How can a small protein hold on to a surface where oily side chains lie among charged ones? It has to shield the nonpolar groups from water without stranding a charge, and its shape has to fit. That is the problem posed by this largely helical site on the FCP1 homology domain-containing protein from Erythroxylum novogranatense.

Target sequence: MLMDRAPWNPNRIFWEQAGMIHQGNNLGSYLGVSDEEDYSWNLCVISLQELLQTISPYRSFSLEIQPHKGFPITLVLDLDETLVHSSFDICEDADFSFQIHSKMQVQTVSVRQRPYLRMFLEAVSSMFDIVIFTAGQSYYAEQLLDIIDPNRSLICQRVYRDSCVFANGGYLKDLTILGRDLARIMIVDNSPQVFQLQAENGIPIESWFGDPEDSALLSLLLFLETLVGAEDVRPLIKKKYGYQ

Starting minibinder, 66 residues: LTENGLTPEEQERLDRDQIADRIIDRIFAVLDMMEEYLRNNPSSTSGIKMKKLKALRKFLKFILGV

Backbone model:
């Protein structure tokens, strides 16, 4: 009990270290460089600082050029009731709103973001190629995503309703249209039936409708971190969630 | 097309990736040298420094994609 910590956020601590080290700031303080240290040790720290600065344009260039960061694994995310909850009602606790223009009418969409959404997207975009795959229409989803990811730095591909398969009164998400290796695709959706075409790739998540106490994205992130570097995600998903 | 059958843009990206890979190799070579230094020069701070180096290595593997 004494060594137990409150639930930690390993990704926040990890990102704080990233900011300190990747910018080359205080690496000597982190590793212990001083005039009193051995020359060989201090030289290694300086060399490491120079190398981290030298790599920065090459990795910074990769991180700034949004599509296809080249990660081996693709994470496909649903939008509505998975990452956000939208309504046409006036919502006092909405995070943002935007207008849809339809047939001489203007409708306001109020959007609430699932708790930890920003941290979640920043974390997973550093581990996987991120694709949004929604049964929502492009005129809705495009505007919403332009507010969440205005620089297109987190999400490398956006796929809308017109790419879904309509069958049995509902929309299905066929992962084969992404043109990627199915062993290295995973899909998160609150409606498991939408990924039934590749059920082994599906990670179910509880639908979210605005509960500010929800922590499902944090729990999901912890699981997704264990999948980094996997040659095939499907056996690992099956082990965690069973048959879908 | 280049001699590899790539567009000029594709060839430039390949060249940049190869340069990045060489720099990454050097980064981890320096980390290896630092760990060996600590093993060969034990001190009251060697344990803490080794812990920090292993954390840094894990972090750099993650952000550099290795």
């Amino acid at each position: 009990m004494l060594m137990d910590r409150a639930p930690w956020n390993p990704n926040r601590i990890f990102w704080e270290q990233a900011g300190m080290i990747h910018q080359g700031n205080n690496l000597g303080s982190y590793l212990g460089v001083s005039d009193e240290e051995d020359y060989s040790w201090n030289l290694c720290v300086i060399s490491l600082q120079e190398l981290l600065q030298t790599i920065s344009p090459y990795r910074s260039f990769s991180l700034e050029i949004q599509p296809h960061k080249g990660f081996p694994i693709t994470l496909v995310l649903d939008l509505d009731e998975t990452l956000v909850h939208s309504s046409f009602d006036i919502c006092e606790d909405a995070d943002f709103s935007f207008q849809i223009h339809s047939k001489m009418q203007v409708q306001t969409v109020s959007v609430r973001q699932r708790p930890y959404l920003r941290m979640f997207l920043e974390a997973v975009s550093s581990m996987f190629d991120i694709v949004i795959f929604t049964a929502g229409q492009s005129y809705y989803a495009e505007q919403l995503l332009d507010i969440i990811d205005p620089n297109r730095s987190l999400i490398c591909q956006r796929v809308y309703r017109d790419s879904c398969v309509f069958a049995n009164g509902g929309y299905l998400k066929d992962l084969t249209i992404l043109g990627r290796d199915l062993a290295r695709i995973m899909i998160v959706d609150n409606s498991p039936q939408v990924f039934q075409l590749q059920a082994e790739n599906g990670i179910p998540i509880e639908s979210w409708f605005g509960d500010p106490e929800d922590s499902a994205l944090l729990s999901l992130l912890l699981f997704l971190e264990t999948l980094v570097g996997a040659e095939d995600v499907r056996p690992l998903i099956k082990k965690k969630y069973g048959y879908q | 097309l280049t001699e590899n059958g790539l567009t000029p843009e594709e060839q430039e990206r390949l060249d940049r990736d190869q340069i990045a890979d060489r720099i990454i190799d050097r980064i981890f070579a320096v980390l290896d040298m630092m760990e060996e230094y600590l093993r060969n020069n034990p001190s009251s701070t060697s344990g803490i420094k080794m812990k920090k180096l292993k954390a840094l290595r894990k972090f750099l593997k993650f952000i550099l994609g290795v």

Every structure and binding outcome here is a computer prediction, with nothing measured. Edits always refer to the binder, and each variant is made from and compared with the template, the best design so far.

## Met34His + Phe59Trp

How does Met34His + Phe59Trp compare with the starting template?

Result: It is predicted to underperform. In the template, Met34 on helix 1 lies against the target's Trp41, Cys44 and Val45, while loop residue Phe59 meets the target's Phe14, Ala18 and Ile21. The variant cannot be placed reliably. Polar histidine may suit that nonpolar patch poorly, but either edit could be responsible.

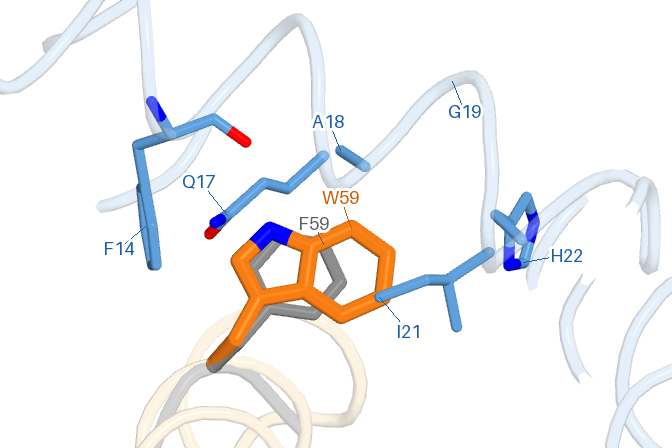
Phe59Trp laid onto the template's pose, with the old side chain gray, the new one orange, and target residues including Phe14, Ala18 and Ile21 blue. Each close-up shows one of several predicted models, with close polar atoms joined by dashes; the text counts only contacts that most of the models share.

## Arg26Glu

Would Arg26Glu change the binder's grip?

Result: No, predicted binding holds steady, and the template stays. The pose shifts, but either side chain rests against the target's Leu51 from helix 1. That contact probably uses the carbon stem they share, whatever the charge at the tip.

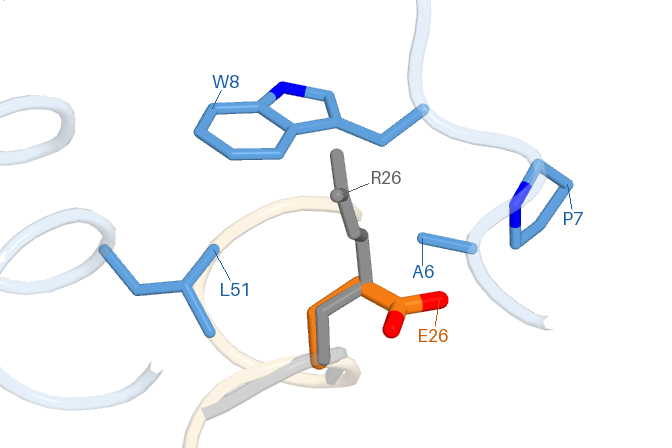
Arg26Glu in the variant's pose, with target Ala6, Pro7, Trp8 and Leu51.

## Phe62Asp

Is Phe62Asp better, worse or a tie?

Result: A computed tie, so it is not kept. Although the binder moves, neither loop residue holds a lasting target contact, which may explain why such different chemistry matters so little.

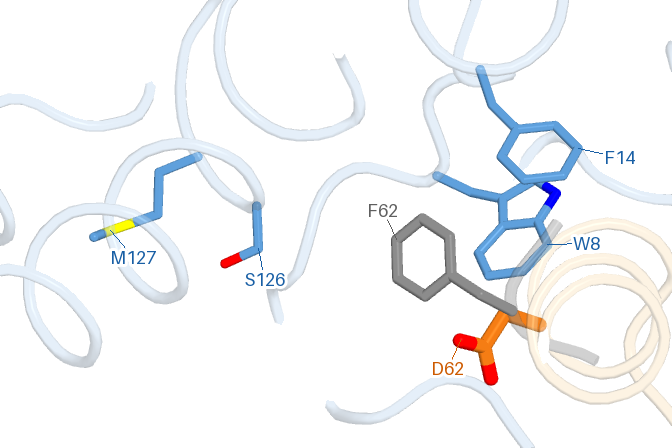
Phe62Asp with target Trp8, Phe14, Ser126 and Met127.

## Met34Asp + Phe59Met

Does Met34Asp + Phe59Met improve recognition of the target?

Result: No, predicted recognition worsens greatly. Where the template sets Met34 against target Trp41 and Phe59 against target Phe14, this variant finds no dependable arrangement. Burying aspartate's charge in place of methionine is a plausible cost, though the two edits cannot be separated.

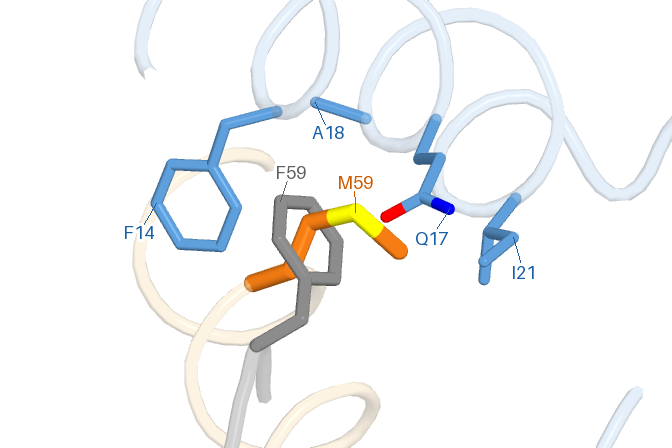
Phe59Met laid onto the template's pose, with target Phe14, Gln17, Ala18 and Ile21.

## Ala55Lys + Leu64Tyr

If Ala55Lys + Leu64Tyr were built, would it beat the template?

Result: Yes, it is expected to, and both edits enter the template. Lysine on helix 2 only grazes the target's Tyr30, as alanine does. Tyrosine in the loop keeps leucine's partners, target Ile55 and Arg59. Its ring may cover them better, but the unchanged contacts do not reveal which edit helps.

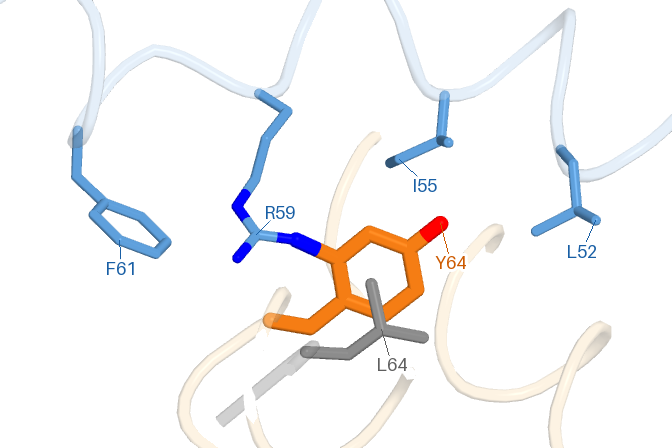
Leu64Tyr with target Leu52, Ile55, Arg59 and Phe61.

## Leu53Asp

How does Leu53Asp fare against the template?

Result: It is predicted to underperform badly. Leu53 on helix 2 nestles against the target's Leu31 and Trp41, and with aspartate no reliable complex emerges. A carboxylate there would presumably give up water and find no charged partner in return.

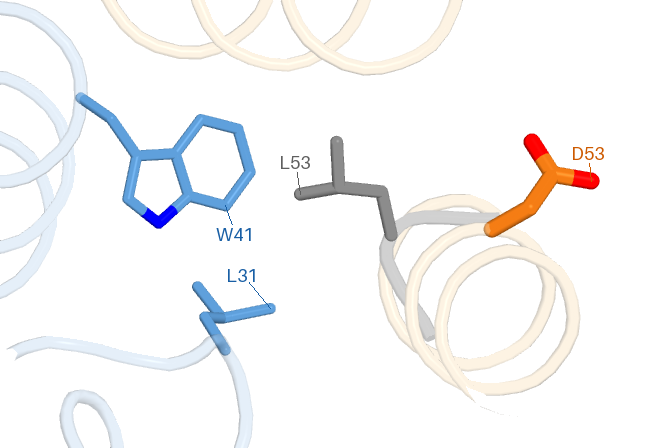
Leu53Asp laid onto the template's pose, with target Leu31 and Trp41.

## Phe62Met

Would Phe62Met alter the hold on the target?

Result: No, modelled binding stays about level, and Phe62 remains. Phenylalanine has no stable partner, and methionine merely brushes the target's Trp15 in a shifted pose. This loop position seems to contribute little in this template.

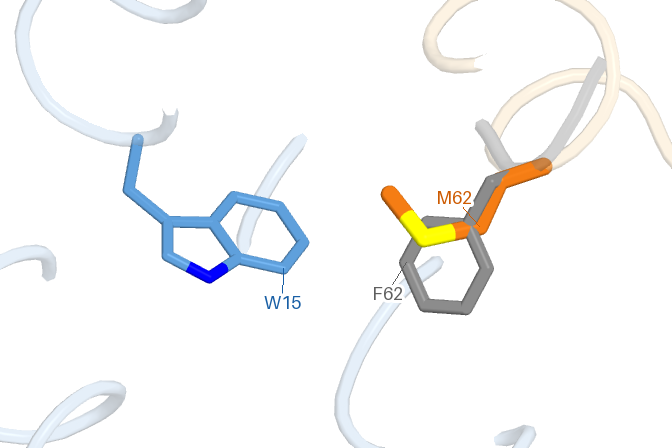
Phe62Met in the variant's pose, with target Trp15.

## Ile24Arg + Phe59His

Should we call Ile24Arg + Phe59His better, worse or a tie?

Result: Worse, by prediction. On helix 1, arginine skims the target's Ile55 just as isoleucine does. Histidine gives up Phe59's contacts with target Phe14, Ala18 and His22, while the binder moves and its Ile27 reaches target Leu52. Either the lost packing or the added charge could be the cost.

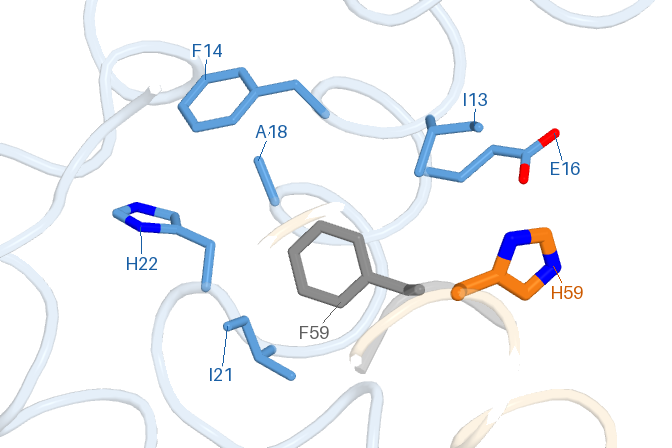
Phe59His with target Phe14, Ala18, Ile21 and His22.

## Leu38Ala

Does Leu38Ala give better recognition?

Result: No, computed recognition is essentially unaffected, and the template stands. Leu38 on helix 1 leans on the target's Trp41, which alanine scarcely reaches. Other binder residues also cover that ring, perhaps making this contact dispensable.

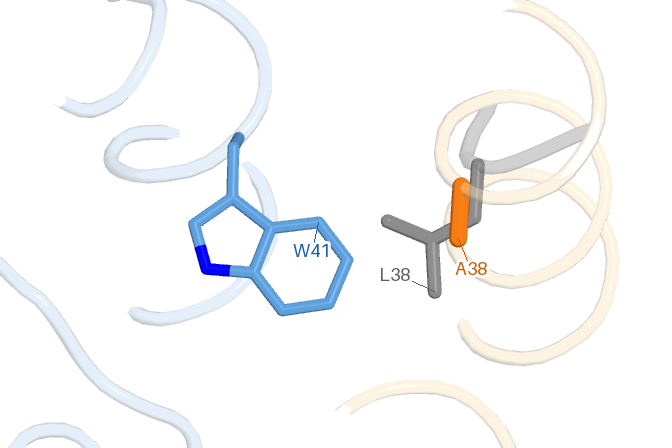
Leu38Ala in the variant's pose, with target Trp41.

## Ala20Leu

Would an Ala20Leu binder, once made, outdo the template?

Result: Probably not; it is predicted to fall short. Ala20 on helix 1 lightly touches the target's Ile55 and Tyr58, whereas leucine presses against both and the pose changes. The extra bulk may push the helix out of a better seating.

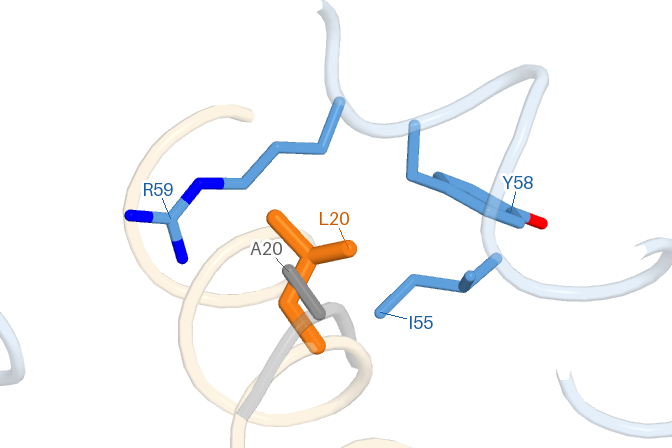
Ala20Leu in the variant's pose, with target Ile55, Tyr58 and Arg59.

## Asp17His

How does Asp17His measure up to the template?

Result: It is predicted to outperform it and becomes the template. Asp17 on helix 1 has no settled partner, but histidine lies against the target's Met119 and hydrogen-bonds to its Glu122. A ring that can donate a hydrogen bond plausibly suits this mixed patch better than an acid. As the pose shifts, binder Leu6 and Glu10 reach target Leu218, and Glu10 hydrogen-bonds to target Ser219.

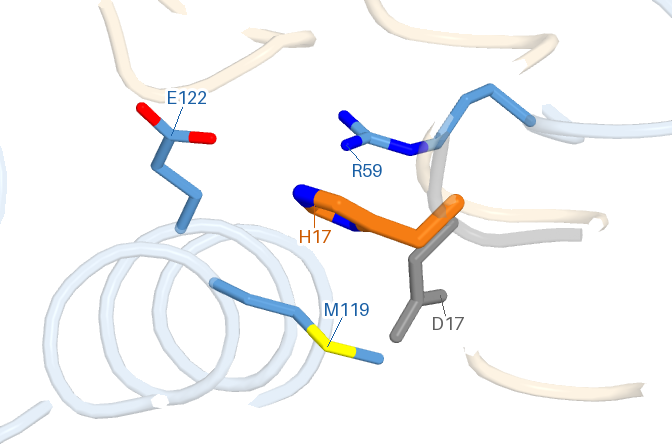
Asp17His in the variant's pose, with target Arg59, Met119 and Glu122.

## Lys49Leu

Would Lys49Leu change the binder's grip?

Result: Yes, predicted binding weakens sharply. Lys49 on helix 2 forms a salt bridge with the target's Glu37 and lies along its Trp41. Leucine keeps Trp41 and adds target Leu31, but cannot pair with a charge. The binder also shifts, losing distant contacts with target Leu218 and Met119. Added nonpolar contact apparently cannot replace the bridge.

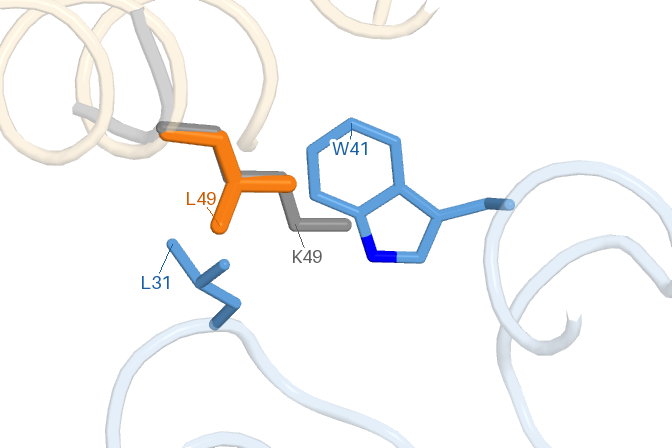
Lys49Leu in the variant's pose, with target Leu31 and Trp41.

## Leu14Phe

Which describes Leu14Phe: better, worse or a tie?

Result: Worse, as modelled. Leu14 on helix 1 meets the target's Tyr116, while phenylalanine finds no lasting partner. In the altered pose, binder Leu6 and Glu10 leave target Leu218, and the hydrogen bond to target Ser219 goes too. The rigid ring may fit poorly here.

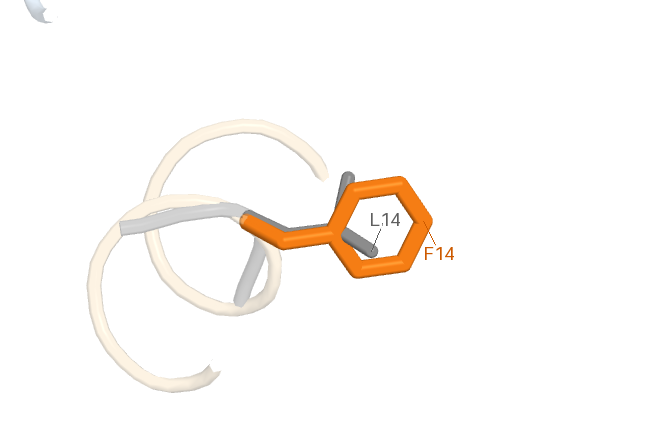
Leu14Phe in the variant's pose, with no target residue near enough to draw.

## Phe59Pro

Does Phe59Pro improve recognition of the target?

Result: Yes, predicted recognition improves, and this becomes the template. Phe59 touches the target's Trp8, Phe14, Trp15, Ala18, His22 and Phe61, whereas proline touches only its Glu64, so local packing does not explain the gain. Proline restricts the backbone and may steer the loop toward a better overall fit. In the new pose, binder Leu14 gains target Leu218 and Leu222, and His17 gains target Ala123, while binder Leu6 and Glu10 release the target's Leu218 and Ser219 patch.

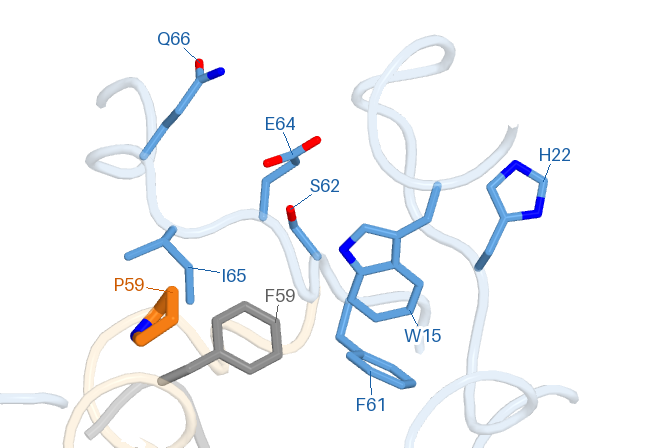
Phe59Pro with target Trp15, His22, Phe61 and Glu64.

## Glu36Ala + Leu56Met

If we built Glu36Ala + Leu56Met, would it beat the template?

Result: Probably not; it is expected to fall far short. Position 36 on helix 1 holds no steady contact in either form. On helix 2, Leu56 meets target Leu27 and Leu63, and methionine trades Leu63 for target Tyr30, Leu31 and Leu48. The binder shifts, gaining contacts near its N-terminus but losing those just acquired by Leu14 and His17.

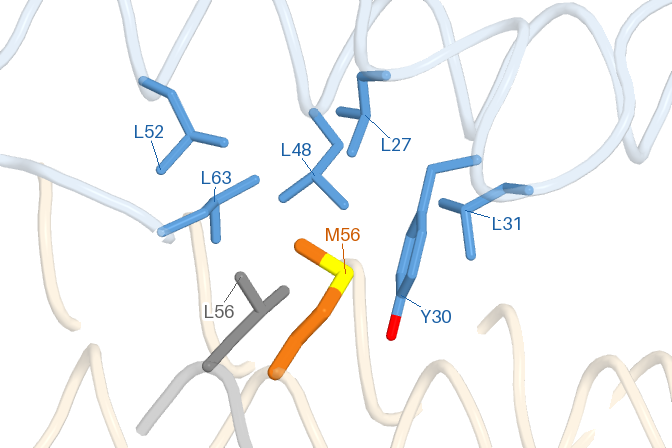
Leu56Met with target Leu27, Tyr30, Leu31, Leu48 and Leu63.

## Leu56Met

How does Leu56Met alone compare with the template?

Result: It is predicted to underperform by a wide margin, so this edit suffices for a large loss without Glu36Ala. Methionine again leaves target Leu63, now touching target Phe14, Leu27, Tyr30, Leu31 and Leu48. Binder Glu10 and Arg13 lose target Leu222, and Arg13 also loses its packing against target Glu225. The longer side chain may win local contacts at the expense of the overall fit.

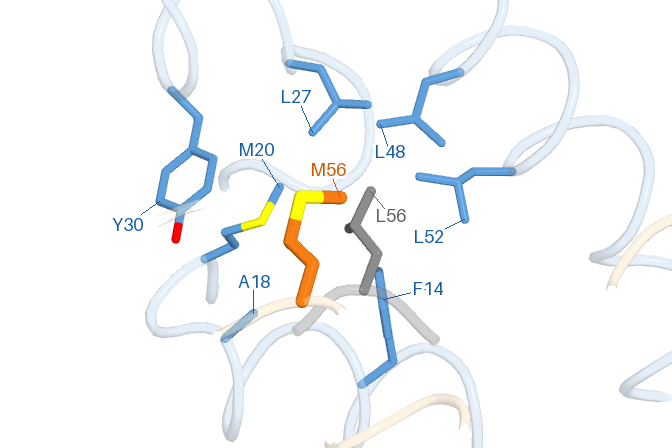
Leu56Met with target Phe14, Leu27, Tyr30 and Leu48.

## What does this target want?

The best design is Asp17His + Ala55Lys + Phe59Pro + Leu64Tyr, which has a confidently modelled interface and is predicted to bind far better than the start.

Final sequence: LTENGLTPEEQERLDRHQIADRIIDRIFAVLDMMEEYLRNNPSSTSGIKMKKLKKLRKPLKFIYGV

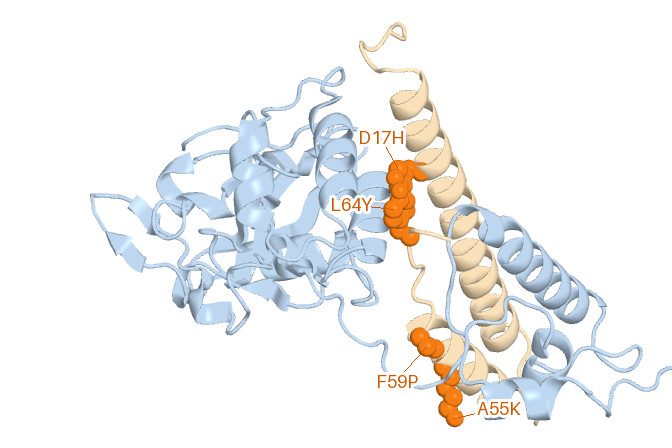
The whole final complex, with the target pale blue, the binder pale orange and the side chains that differ from the start as orange spheres.

The predictions favor a nonpolar core with well-matched polar partners. Around the target's Trp41, that means binder Leu53, probably Met34, and Lys49 with its salt bridge to target Glu37. Along helix 1, they favor a small residue at 20, leucine at 14, and histidine at 17, which in the final pose rests on target Met119 and hydrogen-bonds to target Arg59 and Glu225. Binder Ile23, Ile27 and Val30 cover the target's nonpolar stretch from Cys44 to Tyr58, though no variant tests them.

Toward the binder's C-terminus, the predictions favor leucine at 56 and proline at 59. Lys55 and Tyr64 are supported only as a pair, with lysine ending up against target Ile65 and tyrosine against target Ser126, Met127 and Glu225. Binder positions 26, 38 and 62 tolerate the edits tried in earlier templates, although Phe62 joins the final interface.

The predictions argue against putting acids in the nonpolar core, removing the charge at 49, or placing larger or longer side chains at 14, 20 and 56. What they appear to reward is the seating of the whole binder, more than extra contact at any one residue.